Substitutions in a minibinder against a Streptomyces PucR family regulator

The binder covers a mostly helical surface of a PucR family transcriptional regulator from an unclassified Streptomyces, where nonpolar side chains lie among several arginines. The target sequence may represent one domain of the protein.

Target: MRLEPERRVFAVAELRVPQLVAMAVRQERARCAEALLSGLHEREDWPVLRETLVAWAECGFQLVGTARRLAVHRNTLLYRLAKIEELSTRDVRDPRTAMALYLACLADAL

Starting minibinder, 68 residues: SKTYLEKFMELMEKLAEDVEEGKVKSIEEYPEELKEFLASIEDPEDRKFIEAIVAEELIRLLKEKAAQ

Folding the sequences together gives this model.
């Protein structure tokens, strides 16, 4: 029994389905990252807010260490974190939220 | 103690090992500890984003494994 036409259809589907899934996942990641940074990325002071988010996550969500890395007083860091919370409507003191925002910052740079 | 970010990075490293060892073979096979970690992210926008990162990385890992 020859099934070449049906085998051709299956082979094409097999080659394209993984590519379509990969593209859809990449699009979803990009869409989600943009949504998380909405309200922050449009700001004139975005570079300062981004730097704060990156340092906050990389310093393990610690006020003293983060402030030292940013070369600012702890009160300045608290002000910046509060601003990010207000603009993003997220609690950046929550490690899960801070991780998501950090990863969104890294994805944006790509 | 480990930060939440450090825990996530460790889980992603373990995922890569599981793919290399053949313990994870498809995008539908998340290790239980990773599923529990993702479920712990209460904010739905945060969770969707992290899930998309995990799915994208898993697809990349599976493609690299298949290319060996």
């Amino acid at each position: 029994m020859r099934l070449e036409p049906e085998r051709r259809v299956f082979a094409v589907a097999e080659l394209r389905v993984p590519q379509l899934v990969a593209m859809a996942v990449r699009q979803e990641r990009a869409r989600c990252a943009e949504a998380l940074l909405s309200g922050l990325h449009e700001r004139e002071d975005w570079p300062v807010l981004r730097e704060t988010l990156v340092a906050w996550a990389e310093c393990g969500f610690q006020l003293v260490g983060t402030a030292r890395r940013l070369a600012v007083h702890r009160n300045t860091l608290l002000y910046r974190l509060a601003k990010i919370e207000e603009l993003s409507t997220r609690d950046v003191r929550d490690p899960r939220t801070a991780m998501a925002l950090y990863l969104a910052c890294l994805a944006d740079a790509l | 103690s480990k930060t939440y970010l450090e825990k996530f990075m460790e889980l992603m490293e373990k995922l890569a090992e599981d793919v290399e060892e053949g313990k994870v073979k498809s995008i539908e096979e998340y290790p239980e500890e990773l599923k529990e970690f993702l479920a712990s992210i209460e904010d739905p926008e945060d969770r969707k984003f992290i899930e998309a990162i995990v799915a994208e990385e898993l697809i990349r890992l599976l493609k690299e494994k298949a290319a060996q």

All structures and reported effects come from computational prediction rather than measurement. In the starting model, binder helices 1 and 2 meet the target around Arg96 and Met99, while helix 3 runs from target Ala100 toward Ala22. Every substitution is in the binder, and each design is compared with the parent, the best design up to that point.

1. Y4K is expected to reduce affinity sharply. In the parent, Tyr4 of helix 1 lies against target Pro95, Arg96 and Met99, whereas the lysine variant cannot be placed on the target with confidence. Lysine removes a broad aromatic face and could bring a positive charge near Arg96, either of which may account for the loss.

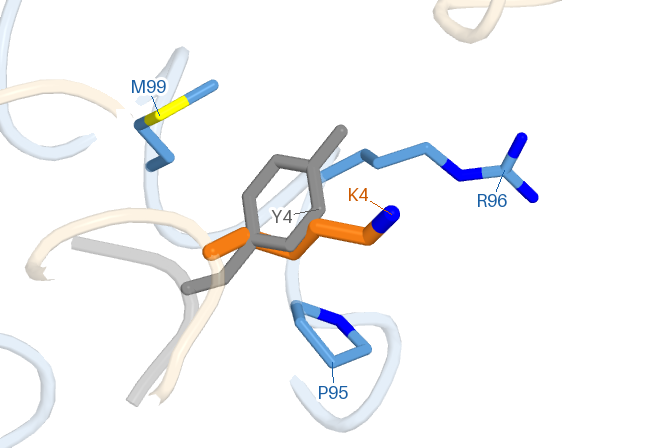
Y4K beside target Pro95, Arg96 and Met99, with the old side chain gray, the new one orange and target residues blue. Only one of the repeated predictions is pictured each time, with dashes for its possible hydrogen bonds; the description keeps to bonds found in a majority of the models.

2. With I53N, predicted affinity falls steeply. Ile53 of helix 3 rests on target Leu103, and with asparagine there the model finds no reliable binding arrangement. A polar amide is probably a poor partner for leucine, which offers no side-chain hydrogen bonds to replace those made with water.

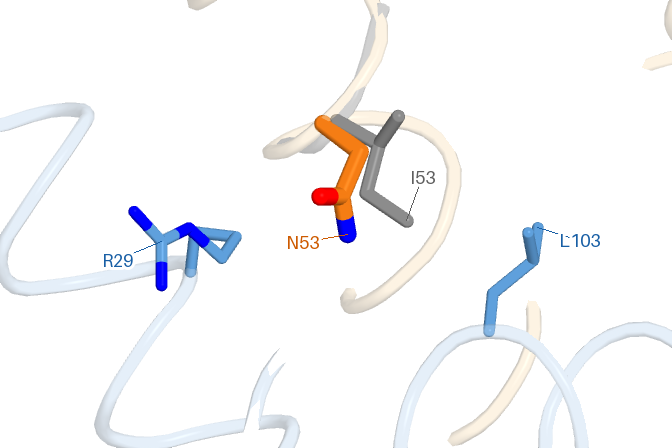
I53N near target Arg29 and Leu103, with the variant overlaid on the earlier design's pose.

3. I50T also brings a large fall in predicted affinity. Ile50, a turn earlier on helix 3, covers target Met99 and Ala100; the position of the threonine variant on the target is uncertain. Threonine keeps the branched shape but is shorter and carries a hydroxyl, suggesting that this site needs nonpolar bulk.

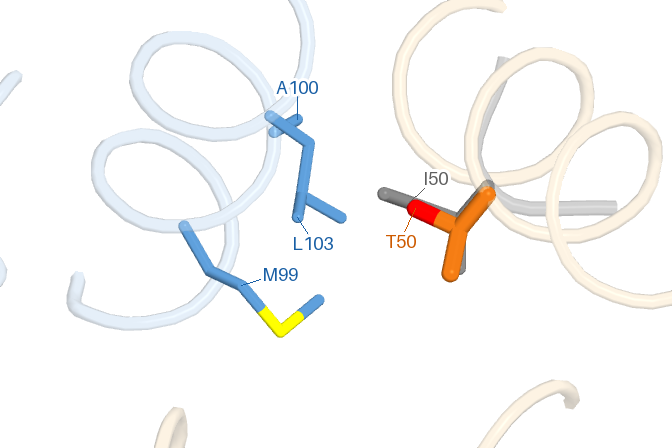
I50T with target Met99, Ala100 and Leu103.

4. A52L is expected to enhance affinity. Ala52 of helix 3 touches target Glu28 and Arg29, and leucine retains both while reaching Cys32. Binder Lys48 gains packing and a salt bridge with Glu28, and Ile53 now meets Arg29, although Thr3 loses target Phe61. The larger side chain plausibly fills space along the nonpolar stems of the charged target residues. This design becomes the parent.

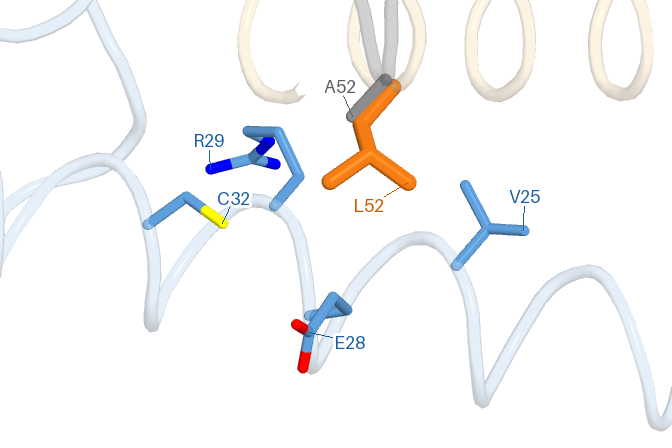
A52L with target Val25, Glu28, Arg29 and Cys32.

5. I53V leaves predicted affinity about the same. Valine keeps the contact with target Arg29 but no longer reaches Leu103. Set beside the asparagine result, obtained in an earlier parent, this suggests that nonpolar character matters more at position 53 than that particular contact. Ile53 is retained.

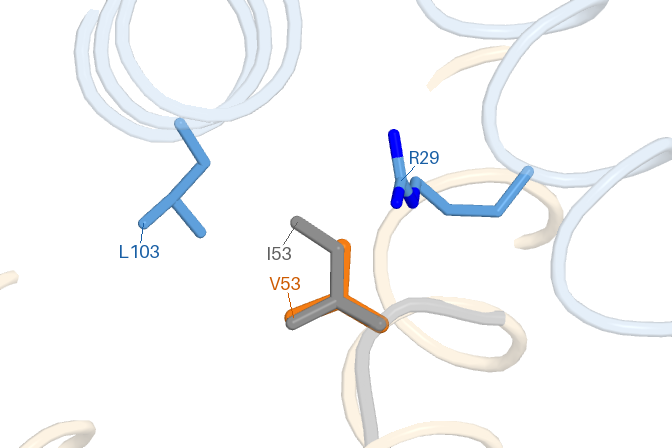
I53V with target Arg29 and Leu103.

6. For K25L, predicted affinity is essentially unchanged. Neither lysine nor leucine at this binder loop position makes a persistent contact with the target, so the added hydrophobic surface has no evident partner. The parent stands.

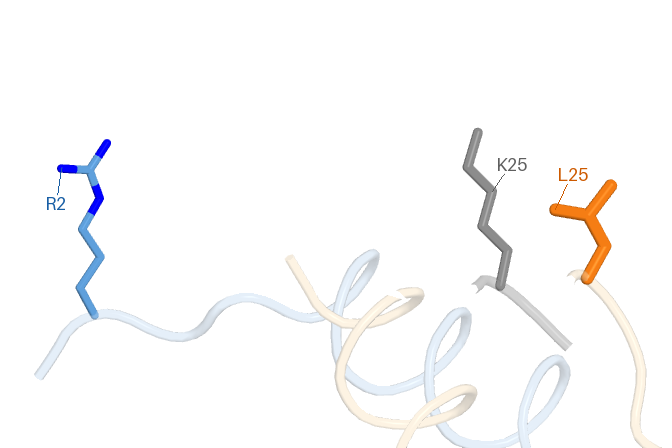
K25L and target Arg2.

7. K63R has no appreciable effect on predicted affinity. Lys63, late in helix 3, only grazes target Gln19, and arginine instead brushes Pro18 and Ala22. Exchanging such marginal contacts while keeping the charge appears to matter little, and the substitution is not kept.

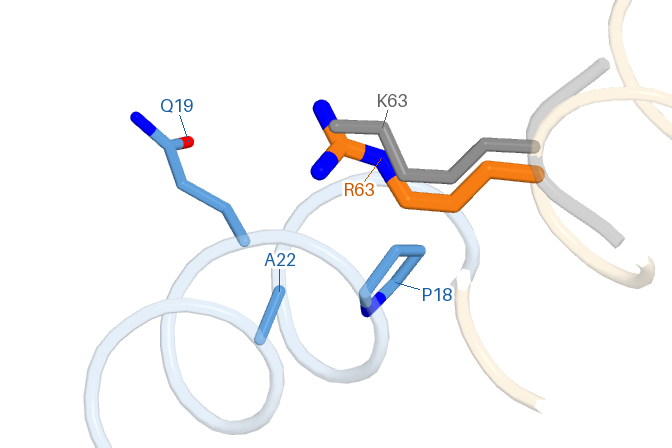
K63R with target Pro18, Gln19 and Ala22.

8. K63T is likewise expected to leave affinity much as it is. The short, uncharged threonine gives up the faint contact with target Gln19 and forms no lasting replacement. Position 63 thus seems to need neither length nor positive charge, and the parent keeps its lysine.

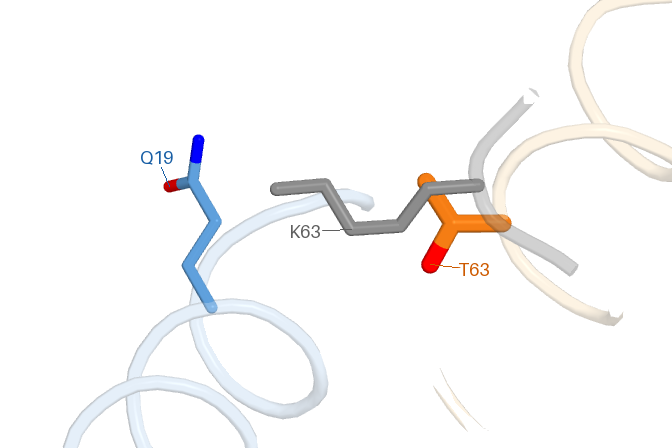
K63T and target Gln19.

9. With E42Y, predicted affinity holds roughly level. Glu42, in the loop before helix 3, forms a salt bridge with target Arg96 in the starting model but only skims it in the current parent. Tyrosine packs against that arginine, perhaps trading a charge attraction for a ring contact of similar worth. Glu42 stays.

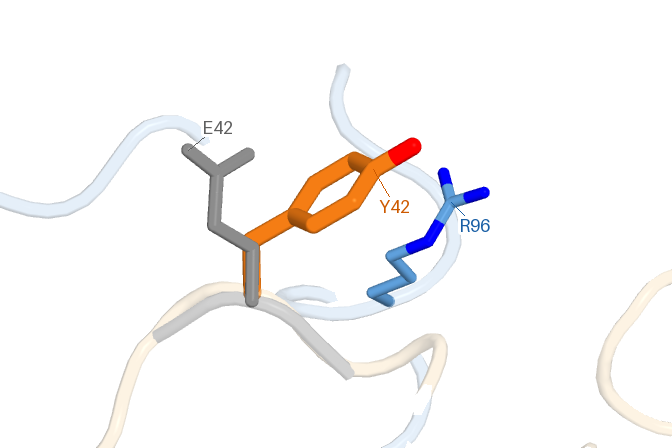
E42Y and target Arg96.

10. T3S raises predicted affinity. Near the binder's N-terminus, Thr3 contacts target Gly60, whereas serine contacts both Gly60 and Phe61. Binder Leu5 also gains packing against Phe61. Removing the threonine methyl group may let the start of helix 1 settle more closely against this target loop. Ser3 joins Leu52 in the parent.

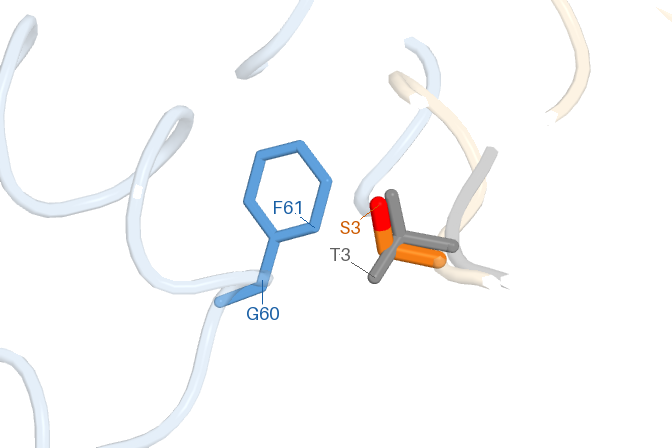
T3S with target Gly60 and Phe61.

11. I41L makes little difference to predicted affinity. Ile41, in the loop before helix 3, makes only glancing contact with target Arg96, while leucine lies more fully against it. As with tyrosine at position 42, extra packing on this arginine brings no clear return, and the parent is unchanged.

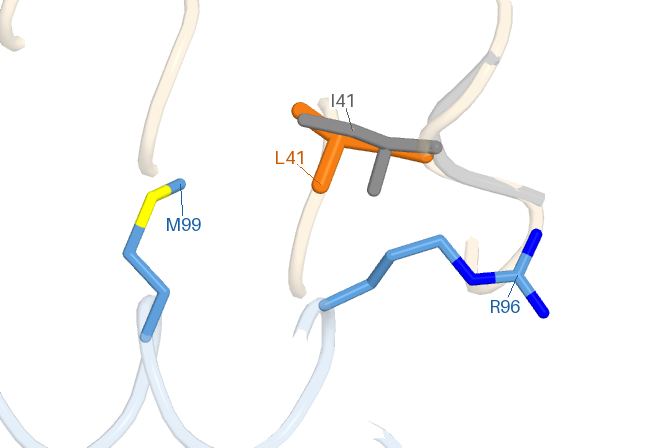
I41L with target Arg96 and Met99.

12. L52E is expected to reduce affinity substantially. Glutamate still lies against target Glu28 and Arg29, but it loses Cys32 and places a negative charge close to Glu28. Elsewhere, binder Ser3, Leu5 and Glu45 lose contact with target Gly60, Phe61 and Leu36, respectively, while Glu56 gains packing on Arg29. Charge repulsion and the loss of nonpolar packing probably both contribute. Leu52 is kept.

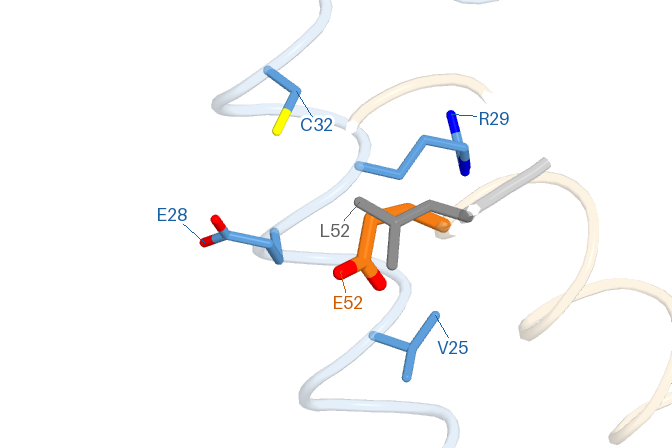
L52E with target Val25, Glu28, Arg29 and Cys32.

13. On the reversion L52A, predicted affinity falls markedly. Alanine touches target Glu28 and Arg29 but falls short of Cys32, and binder Lys48 loses its packing and salt bridge with Glu28. Because alanine introduces no charge, the result suggests that losing leucine's bulk is costly even without repulsion. The parent again keeps Leu52.

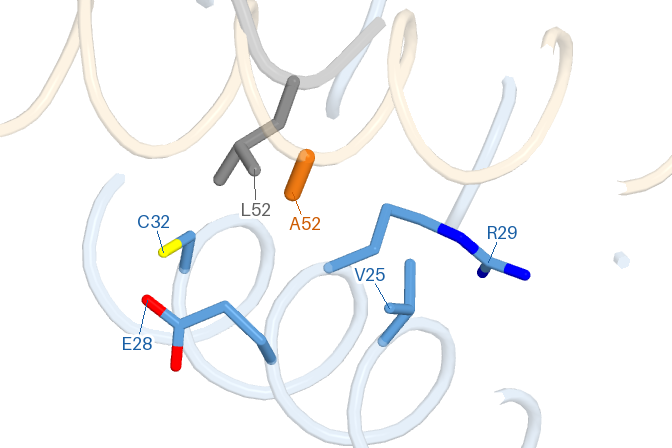
L52A with target Val25, Glu28, Arg29 and Cys32.

14. With D46E, predicted affinity rises. Asp46, early in helix 3, forms a salt bridge with target Arg90, hydrogen bonds to Thr97 and rests on Ala100. Glutamate preserves all of these and also packs against Thr97. Its extra methylene seems to add contact surface while leaving the carboxylate within reach of its polar partners. Glu46 is carried forward.

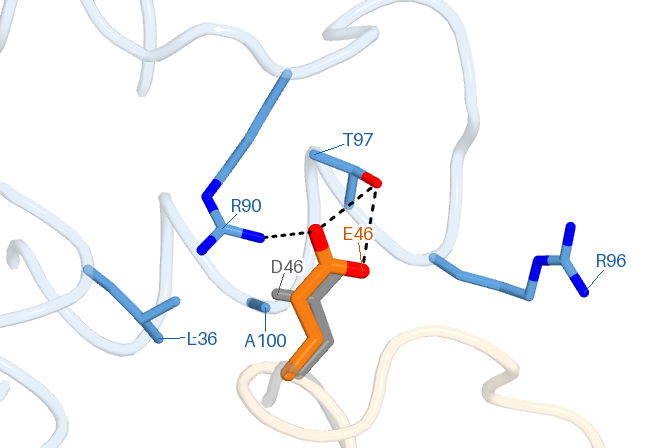
D46E with target Leu36, Arg90, Arg96, Thr97 and Ala100.

15. I27F produces no clear shift in predicted affinity. This binder loop position has no sustained contact with the target as either isoleucine or phenylalanine, so the aromatic ring apparently adds nothing to the interface. It is not adopted.

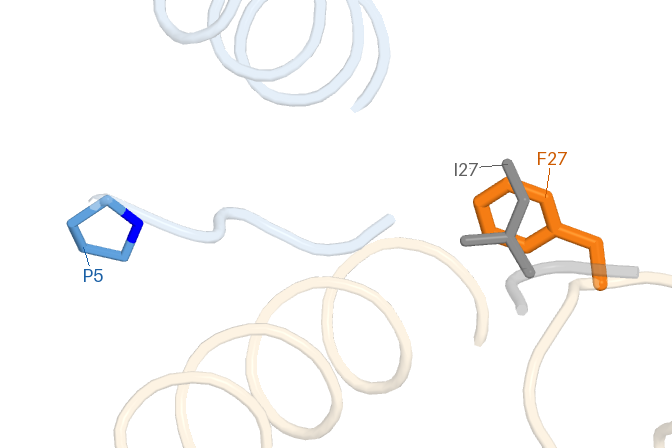
I27F and target Pro5.

16. F8E lowers predicted affinity. Phe8 of helix 1 spans target Met99 and Leu103, but glutamate reaches only Met99. An unfavorable approach of binder Lys48 to target Arg31 disappears, evidently without making up the difference. The likely cost is the replacement of an aromatic ring by a carboxylate on a nonpolar patch, and Phe8 remains.

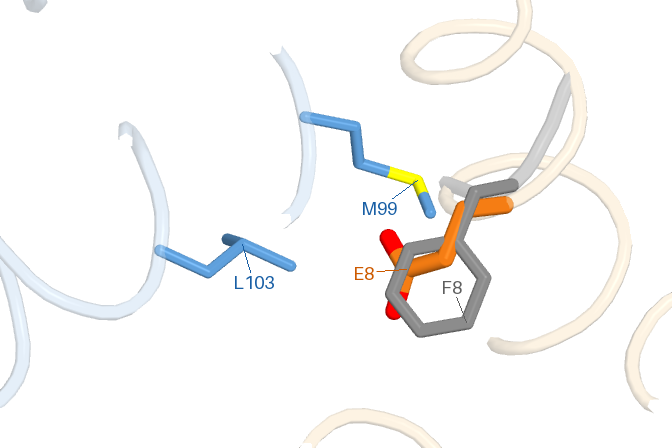
F8E with target Met99 and Leu103.

The best design overall is design 14, which carries T3S/D46E/A52L. Its interface is modelled with confidence, and its predicted affinity is far higher than that of the starting design.

Final sequence: SKSYLEKFMELMEKLAEDVEEGKVKSIEEYPEELKEFLASIEDPEERKFIELIVAEELIRLLKEKAAQ

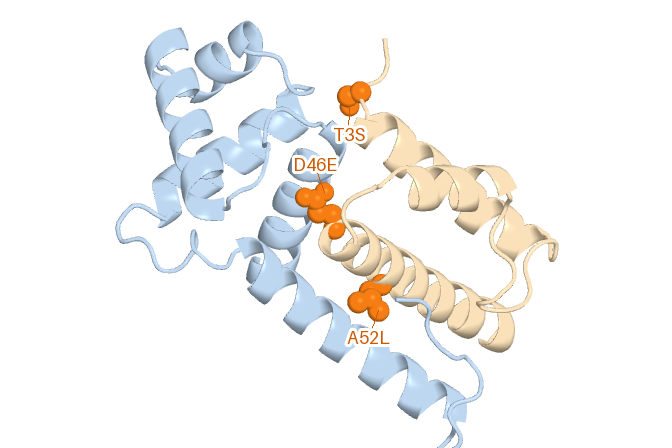
The final complex, with the target pale blue, the binder pale orange and the side chains of T3S/D46E/A52L as orange spheres.

The predictions favor a binder that covers the target's nonpolar patch at Met99, Ala100 and Leu103 with aromatic or aliphatic side chains. Binder Tyr4, Phe8, Ile50 and Ile53 serve this role, with valine tolerated at position 53. Binder Leu5, Phe37 and Phe49 also pack in this region, although their contributions are untested. Leucine is favored at binder position 52, where it reaches target Cys32, and a small serine at position 3, beside the target's Gly60–Phe61 loop.

Around this core, the models pair acidic binder residues with target arginines: Glu42 with Arg96, Glu56 with Arg29, and Asp43, Glu45 and Glu46 with Arg90. At position 46, the longer glutamate is preferred to aspartate. Binder Lys48 complements target Glu28, though it also lies near the like charge of Arg31.

The predictions argue against polar or charged replacements at binder positions 4, 8, 50 and 53, and against shortening Leu52 or putting an acid there beside target Glu28. The substitutions tried at binder positions 25, 27, 41, 42 and 63 offer little expected change in affinity.